Interviewer: The target is a bacterial HD/PDEase domain-containing protein: MSIPSREEAERLMNEAERCHPGQWADHVRYAAKAAEAIASKIPGLDPERAYILALLHDIGRRTGKSKFRHMTDGYRYLTSLGYAEAAKVCITHGFPVRDIETVNSERDCTDEDWEMARRFLETAEYDDYDRLVMLADIVSMPHGFVLIEKRLVDVALRYGTTPHTAVRWRAFMEIKDDFEVRMGCSIYTALPGAVENTFGIKL

The starting minibinder is: GLKEQIAETQRQLEDVLQQIREAFKEYEAIKQNPALGGAEKFKNLLDNYMKYRRLFARMRRLVKRLVDLQEAYAASQ

Predicted structure:
Amino acid sequence: MSIPSREEAERLMNEAERCHPGQWADHVRYAAKAAEAIASKIPGLDPERAYILALLHDIGRRTGKSKFRHMTDGYRYLTSLGYAEAAKVCITHGFPVRDIETVNSERDCTDEDWEMARRFLETAEYDDYDRLVMLADIVSMPHGFVLIEKRLVDVALRYGTTPHTAVRWRAFMEIKDDFEVRMGCSIYTALPGAVENTFGIKL
Amino acid sequence: GLKEQIAETQRQLEDVLQQIREAFKEYEAIKQNPALGGAEKFKNLLDNYMKYRRLFARMRRLVKRLVDLQEAYAASQ
């Protein structure tokens, strides 16, 4: 099977959290809910598949705190279990622009893994689930959903910008816009608390 | 030229990011101000929220413009 069942994905995630407890586990559980909720409003998408892929996208953090490396570690782990499509999103979720040089995380992986990820991105074909996991990831915090702009700005204010920041931001915003057109409404109708979590007020 | 437009658009984007940072500070000041309560506090929070929404909209427009200019410049080389 190219992805696990929902039950197996939950088991894998619970095991990963036991190996490395942390807020990353809460984050991916919100990402899974975001992907499921958005997919459920778009005919032709499978909400269960979206849930499973988003739940597992950061599973490479099971081995400890990491930056770039969590993407290649997750890819290798899920590939070793036979879950090639879940392994794919472990890399692609970090690349709304399909070019390794646009990455915004520190290169803490081996040269071999960097080159493997580069080659993978050169031939990767992004589908709706790759883009949906990217979106779900960037609207989900460990404590709940937030507006997409909150995450983009927080990263820029904390770590600075790169020459690739604007093109990455455009890509994320285009993904959001596309899903909103297909939903016929704001993604935030499917993401309770996003305004409150972003601004710290209840409206 | 295009290089000058890119530099100006980048400057405007950096300015918007700074204004967003100030809106974060304004929120904290409103929240922690013991002299504000009731309707006045709600109005100040709502005004801060509306400023934030306006700044996000401008940020999105500047990002699109900056990438368009960068692509036009690359095509001209």

All structures and binding effects discussed here are predictions, not measurements.

Is the binder's Arg53→Val variant predicted to strengthen or weaken binding?

Designer: Predicted to strengthen it, so it becomes the running best. Arg53, in helix 2, rests against the target's Phe199, whereas valine makes no consistent contact in this variant. The contacts don't explain the gain.

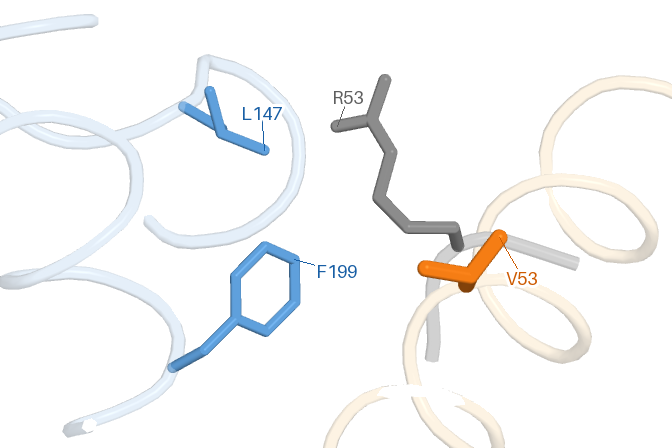
Arg53→Val beside target Leu147 and Phe199, with the old side chain gray, the new one orange and target residues blue. These views use one predicted model apiece and draw its polar contacts as dashes; only those that persist from model to model count as bonds in the text.

Interviewer: Can you tell me whether Glu14→Gln damages the interface?

Designer: Yes, binding likely suffers, so Glu14 stays. Either side chain only grazes the target's Thr161 from helix 1. The mutation removes a negative charge while keeping the shape, so charge may matter, though no contact shows why.

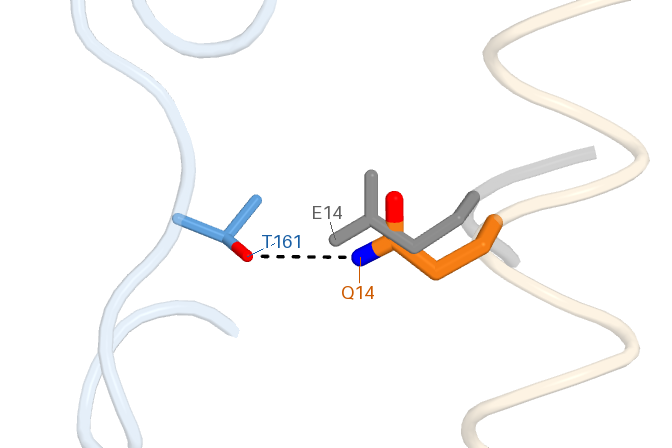
Glu14→Gln beside target Thr161.

Interviewer: Should Tyr49→Met go into the affinity-maturation round?

Designer: Yes; it is predicted to boost binding and is carried forward. Tyr49, in helix 2, lies against the target's Phe199, Ile201 and Leu203. Methionine gives up Leu203 but keeps the others, and its flexible, nonpolar chain may fit them more comfortably than a rigid ring.

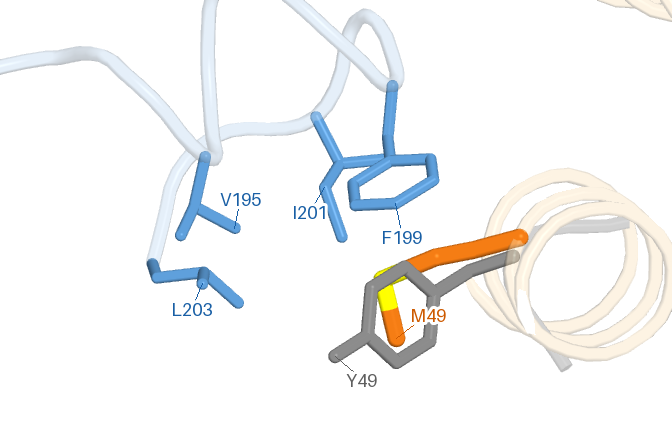
Tyr49→Met with target Val195, Phe199, Ile201 and Leu203.

Interviewer: At the same position, is Met49→Glu predicted to strengthen or weaken binding?

Designer: To weaken it greatly, so Met49 stays. Glutamate still meets the target's Phe199 but loses Ile201. Placing a charge against this hydrophobic patch probably carries a cost, because the carboxylate must shed water without gaining a partner.

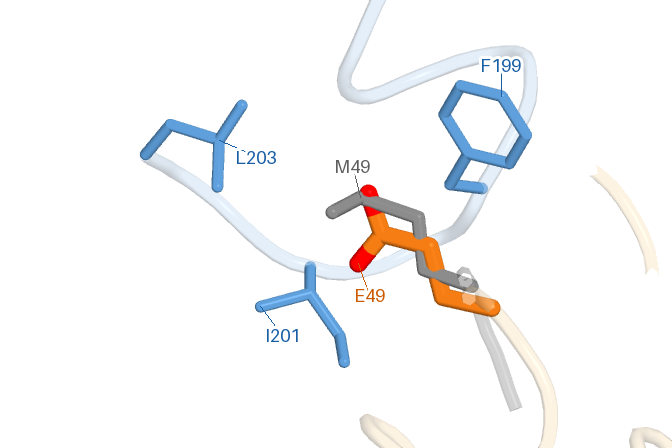
Met49→Glu with target Phe199, Ile201 and Leu203.

Interviewer: Does Arg60→Asp damage the interface?

Designer: No, binding likely holds, though without a gain the running best keeps Arg60. This helix 2 arginine forms a salt bridge with the target's Glu149 and touches Met173. Aspartate touches both, but puts a negative charge beside Glu149. That this reversal is tolerated suggests the salt bridge contributes little overall.

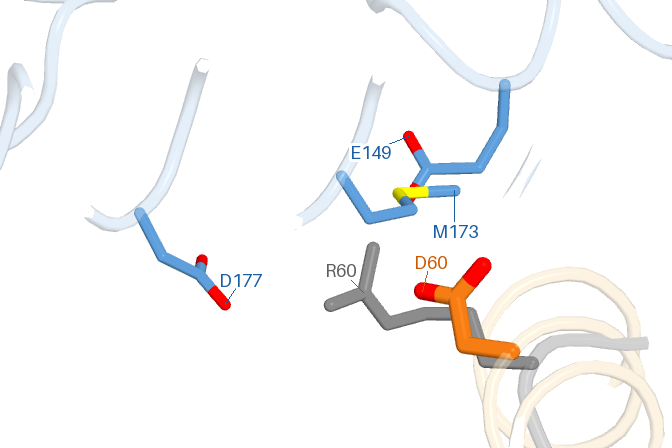
Arg60→Asp with target Glu149, Met173 and Asp177.

Interviewer: Should Phe56→Leu be carried forward?

Designer: No; it is expected to undermine binding severely. From helix 2, Phe56 spans the target's Glu149, Thr198 and Phe199. Leucine reaches only Glu149, and the binder's Leu45 also loses touch with target Ile201. Being hydrophobic is apparently not enough here without the ring's breadth.

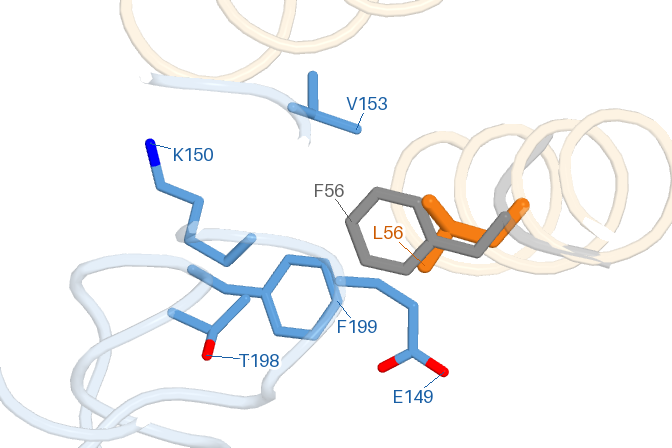
Phe56→Leu with target Glu149, Lys150, Val153, Thr198 and Phe199.

Interviewer: Is Val67→His predicted to tighten or loosen binding?

Designer: To loosen it sharply, so valine remains. Val67, in helix 2, sits against the target's Ala166 and Arg170. The histidine variant has no reliably modelled arrangement, so its contacts are unknown. A larger, more polar ring may simply not fit.

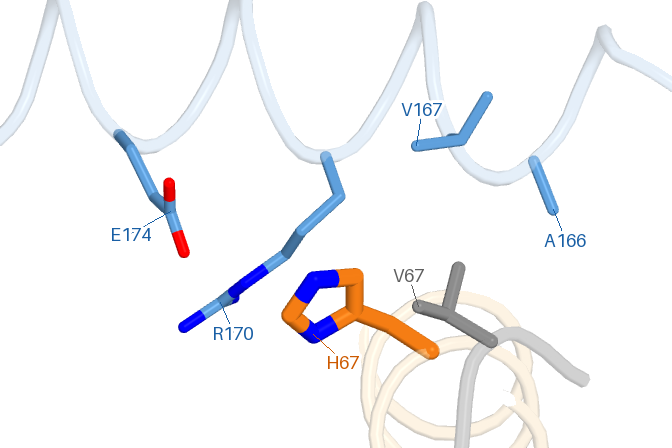
Val67→His with target Ala166, Val167, Arg170 and Glu174.

Interviewer: Would Tyr52→Gln harm the interface?

Designer: No, it likely benefits binding, and it joins the running best. Both side chains lean on the target's Phe199 from helix 2. Elsewhere, binder Tyr27 gains a hydrogen bond to Phe199's backbone and binder Arg60 settles against target Glu149, while binder Glu14 loses a hydrogen bond to target Thr161. The slimmer glutamine may let its neighbours seat better around Phe199.

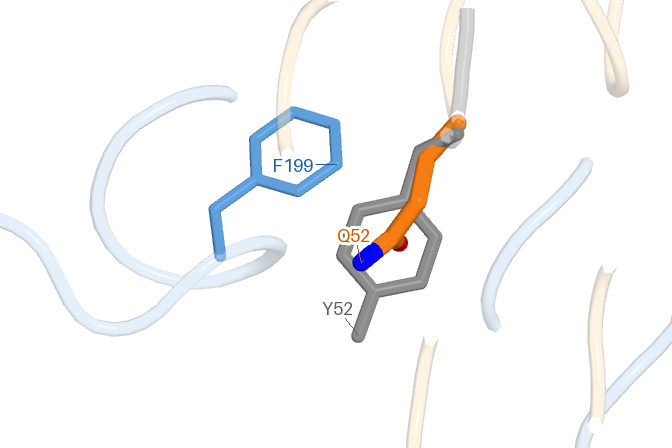
Tyr52→Gln beside target Phe199.

Interviewer: Does Val63→Phe belong in the maturation round?

Designer: No; predicted binding falls steeply. Val63, in helix 2, nestles among the target's Ala166, Trp169 and Arg170. Phenylalanine trades Arg170 for Thr165, and other contacts shift, with binder Leu17 leaving target Trp169 for Ala156. The ring probably overfills the space and disturbs the surrounding fit.

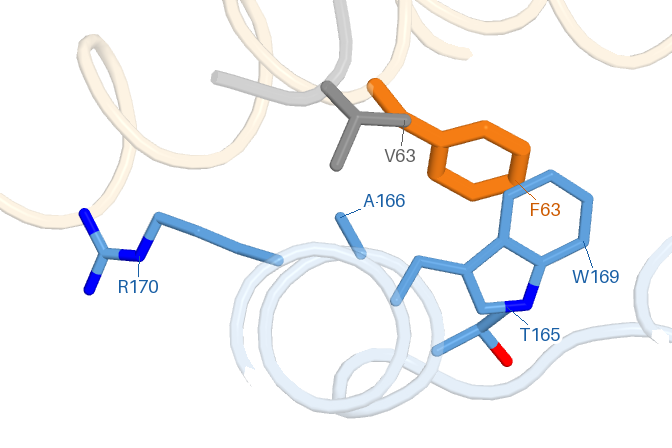
Val63→Phe with target Thr165, Ala166, Trp169 and Arg170.

Interviewer: Is Phe56→His expected to strengthen or weaken binding?

Designer: Expected to weaken it greatly, so Phe56 stays. Histidine keeps the target's Glu149 and Phe199 but loses Lys150, which phenylalanine touches in the running best. Binder Phe24 and Met59 also lose hold of target Val153. Together with the leucine result, this suggests the site needs a ring that is both large and nonpolar.

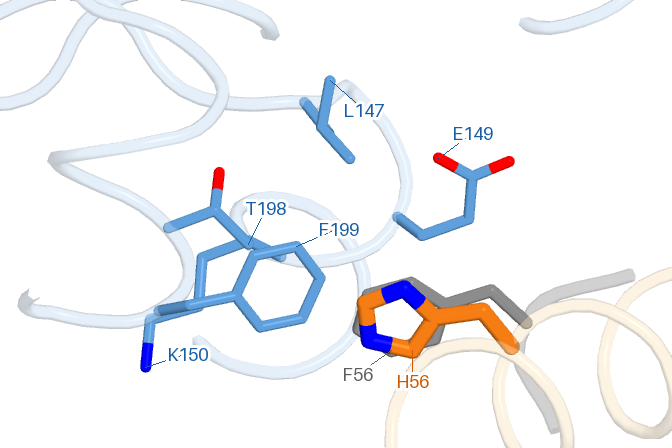
Phe56→His with target Leu147, Glu149, Lys150, Thr198 and Phe199.

Interviewer: Can you say whether Ile20→Val hurts the interface?

Designer: Yes, binding likely suffers, and Ile20 is retained. Both residues meet the target's Val153 from helix 1, but valine is a carbon shorter and may fill the space less snugly. Binder Phe56 also loses target Lys150, although binder Glu14 regains its hydrogen bond to Thr161.

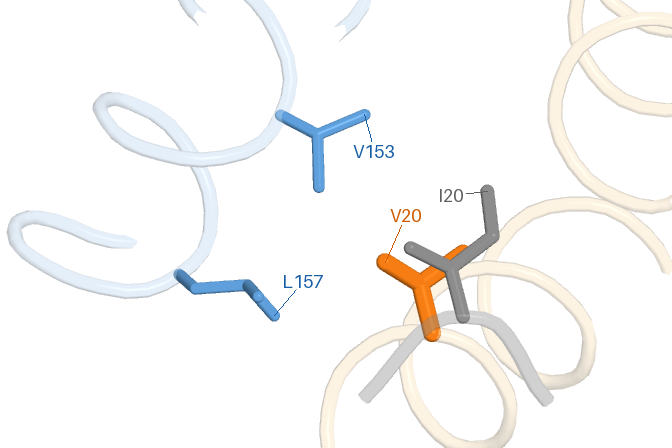
Ile20→Val with target Val153 and Leu157.

Interviewer: Should Leu17→Ile go forward?

Designer: Yes; it improves modelled binding and enters the running best. This helix 1 position keeps the target's Trp169 and exchanges Val153 for Leu157. Binder Glu14 and Gln70 gain hydrogen bonds to target Thr161 and the Pro163 backbone, respectively, while some contacts lapse, including binder Tyr27's hydrogen bond to Phe199. Moving the side chain's branch may seat the binder better against the target's Thr161 loop.

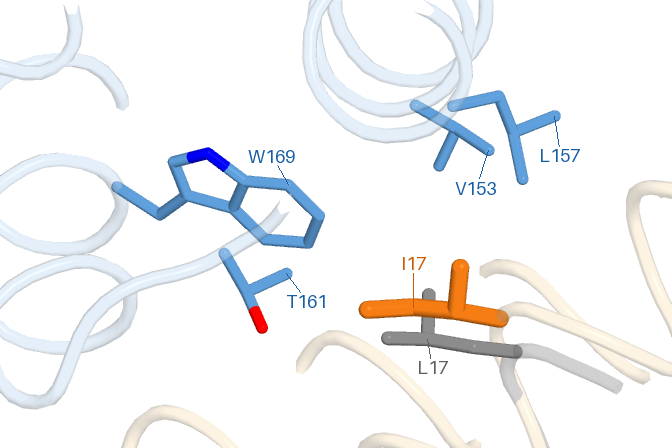
Leu17→Ile with target Val153, Leu157, Thr161 and Trp169.

Interviewer: Which way is Val67→Glu predicted to move binding?

Designer: Toward much weaker predicted binding, so Val67 stays. Glutamate forms a salt bridge with the target's Arg170, but binder Glu71 loses its own bridge to that residue. Valine's contacts with target Ala166 and Val167 disappear, the new charge lies near target Glu174, and binder Lys64 ends up close to Arg170. Lost packing and like-charge repulsion plausibly outweigh the new pairing.

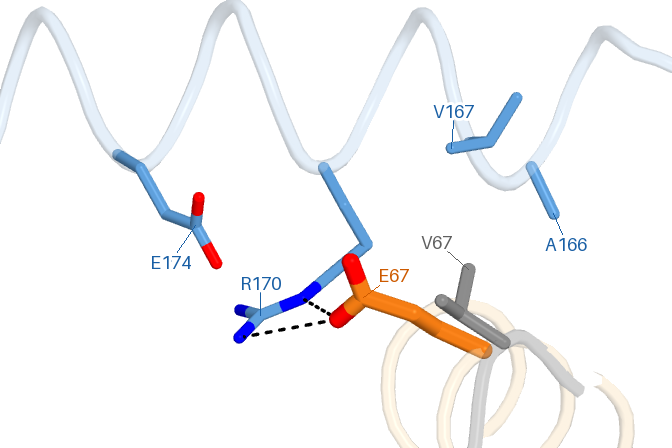
Val67→Glu with target Ala166, Val167, Arg170 and Glu174.

Interviewer: Does Phe24→Val damage the interface?

Designer: No, binding likely holds, and the running best is unchanged. Phe24, in helix 1, covers the target's Lys150, Val153 and Leu157, while valine merely brushes Lys150. New contacts may compensate: binder Gln10 hydrogen-bonds to target Thr161, and binder Tyr27 and Phe56 reach target Ile201 and Lys150, respectively.

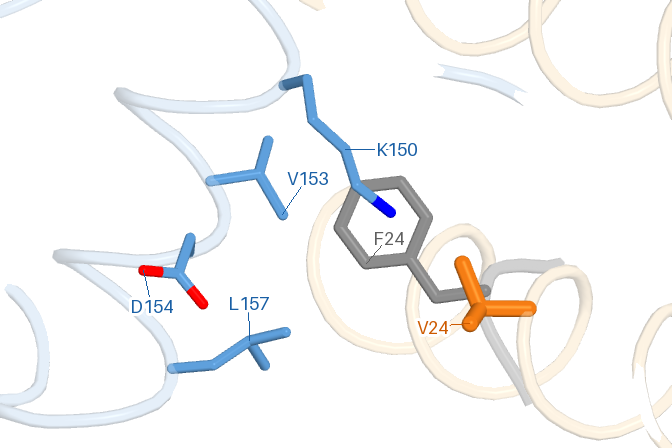
Phe24→Val with target Lys150, Val153, Asp154 and Leu157.

Interviewer: Should Arg60→Asn be included in the maturation round?

Designer: No; it is predicted to undermine binding. Asparagine replaces the salt bridge to the target's Glu149 with a hydrogen bond and loses Met173. Since aspartate is tolerated, the missing bridge is an unlikely explanation on its own. Contact with Met173, which arginine and aspartate share, may matter more.

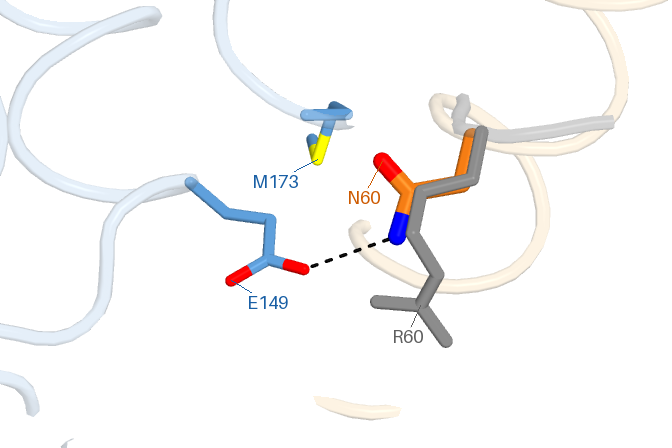
Arg60→Asn with target Glu149 and Met173.

Interviewer: Is Leu13→Lys predicted to strengthen or weaken binding?

Designer: Predicted to weaken it drastically, so Leu13 stays. This helix 1 leucine has no lasting contact with the target, and the lysine variant cannot be placed reliably, so contacts offer no explanation. The charge might disturb the binder's own helix packing.

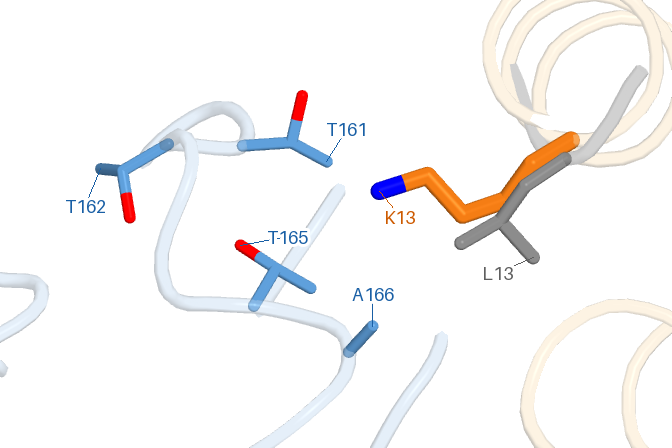
Leu13→Lys with target Thr161, Thr162, Thr165 and Ala166.

Interviewer: Which design comes out best overall?

Designer: The one combining Arg53→Val, Tyr49→Met, Tyr52→Gln and Leu17→Ile. It is predicted to bind far better than the start, and its interface is modelled with confidence.

Its sequence is: GLKEQIAETQRQLEDVIQQIREAFKEYEAIKQNPALGGAEKFKNLLDNMMKQVRLFARMRRLVKRLVDLQEAYAASQ

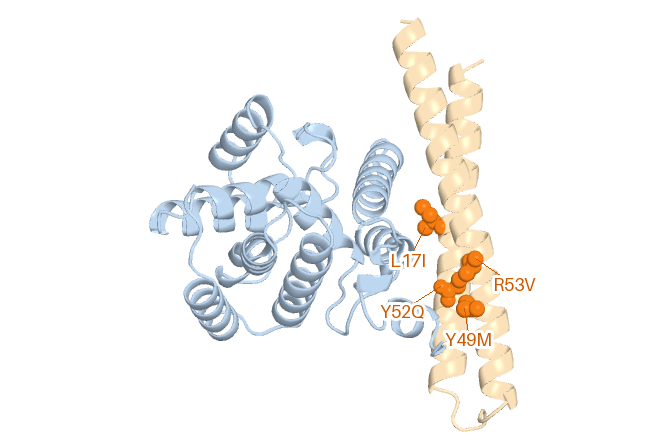
The final complex, with the target pale blue, the binder pale orange and side chains that differ from the start as orange spheres.

Interviewer: What does this target want from a binder?

Designer: The predictions favor closely fitted nonpolar side chains in three areas. Around the target's Phe199 and Ile201, they favor a large hydrophobic ring at binder position 56 and flexible methionine at 49, supported by glutamine at 52 and valine at 53, both touching Phe199 in the final model. Along target Val153, Leu157 and Trp169, they favor isoleucine at binder positions 17 and 20. Against target Ala166 and Arg170, they favor compact valines at 63 and 67.

The binder's position 24 tolerates a smaller side chain, and 60 accepts arginine or aspartate but fares worse with asparagine. Glutamate is preferred to glutamine at 14. The changes to avoid most, given their large predicted losses, are leucine or histidine at 56, bulky rings at 63 or 67, glutamate at 49 or 67, and lysine at 13.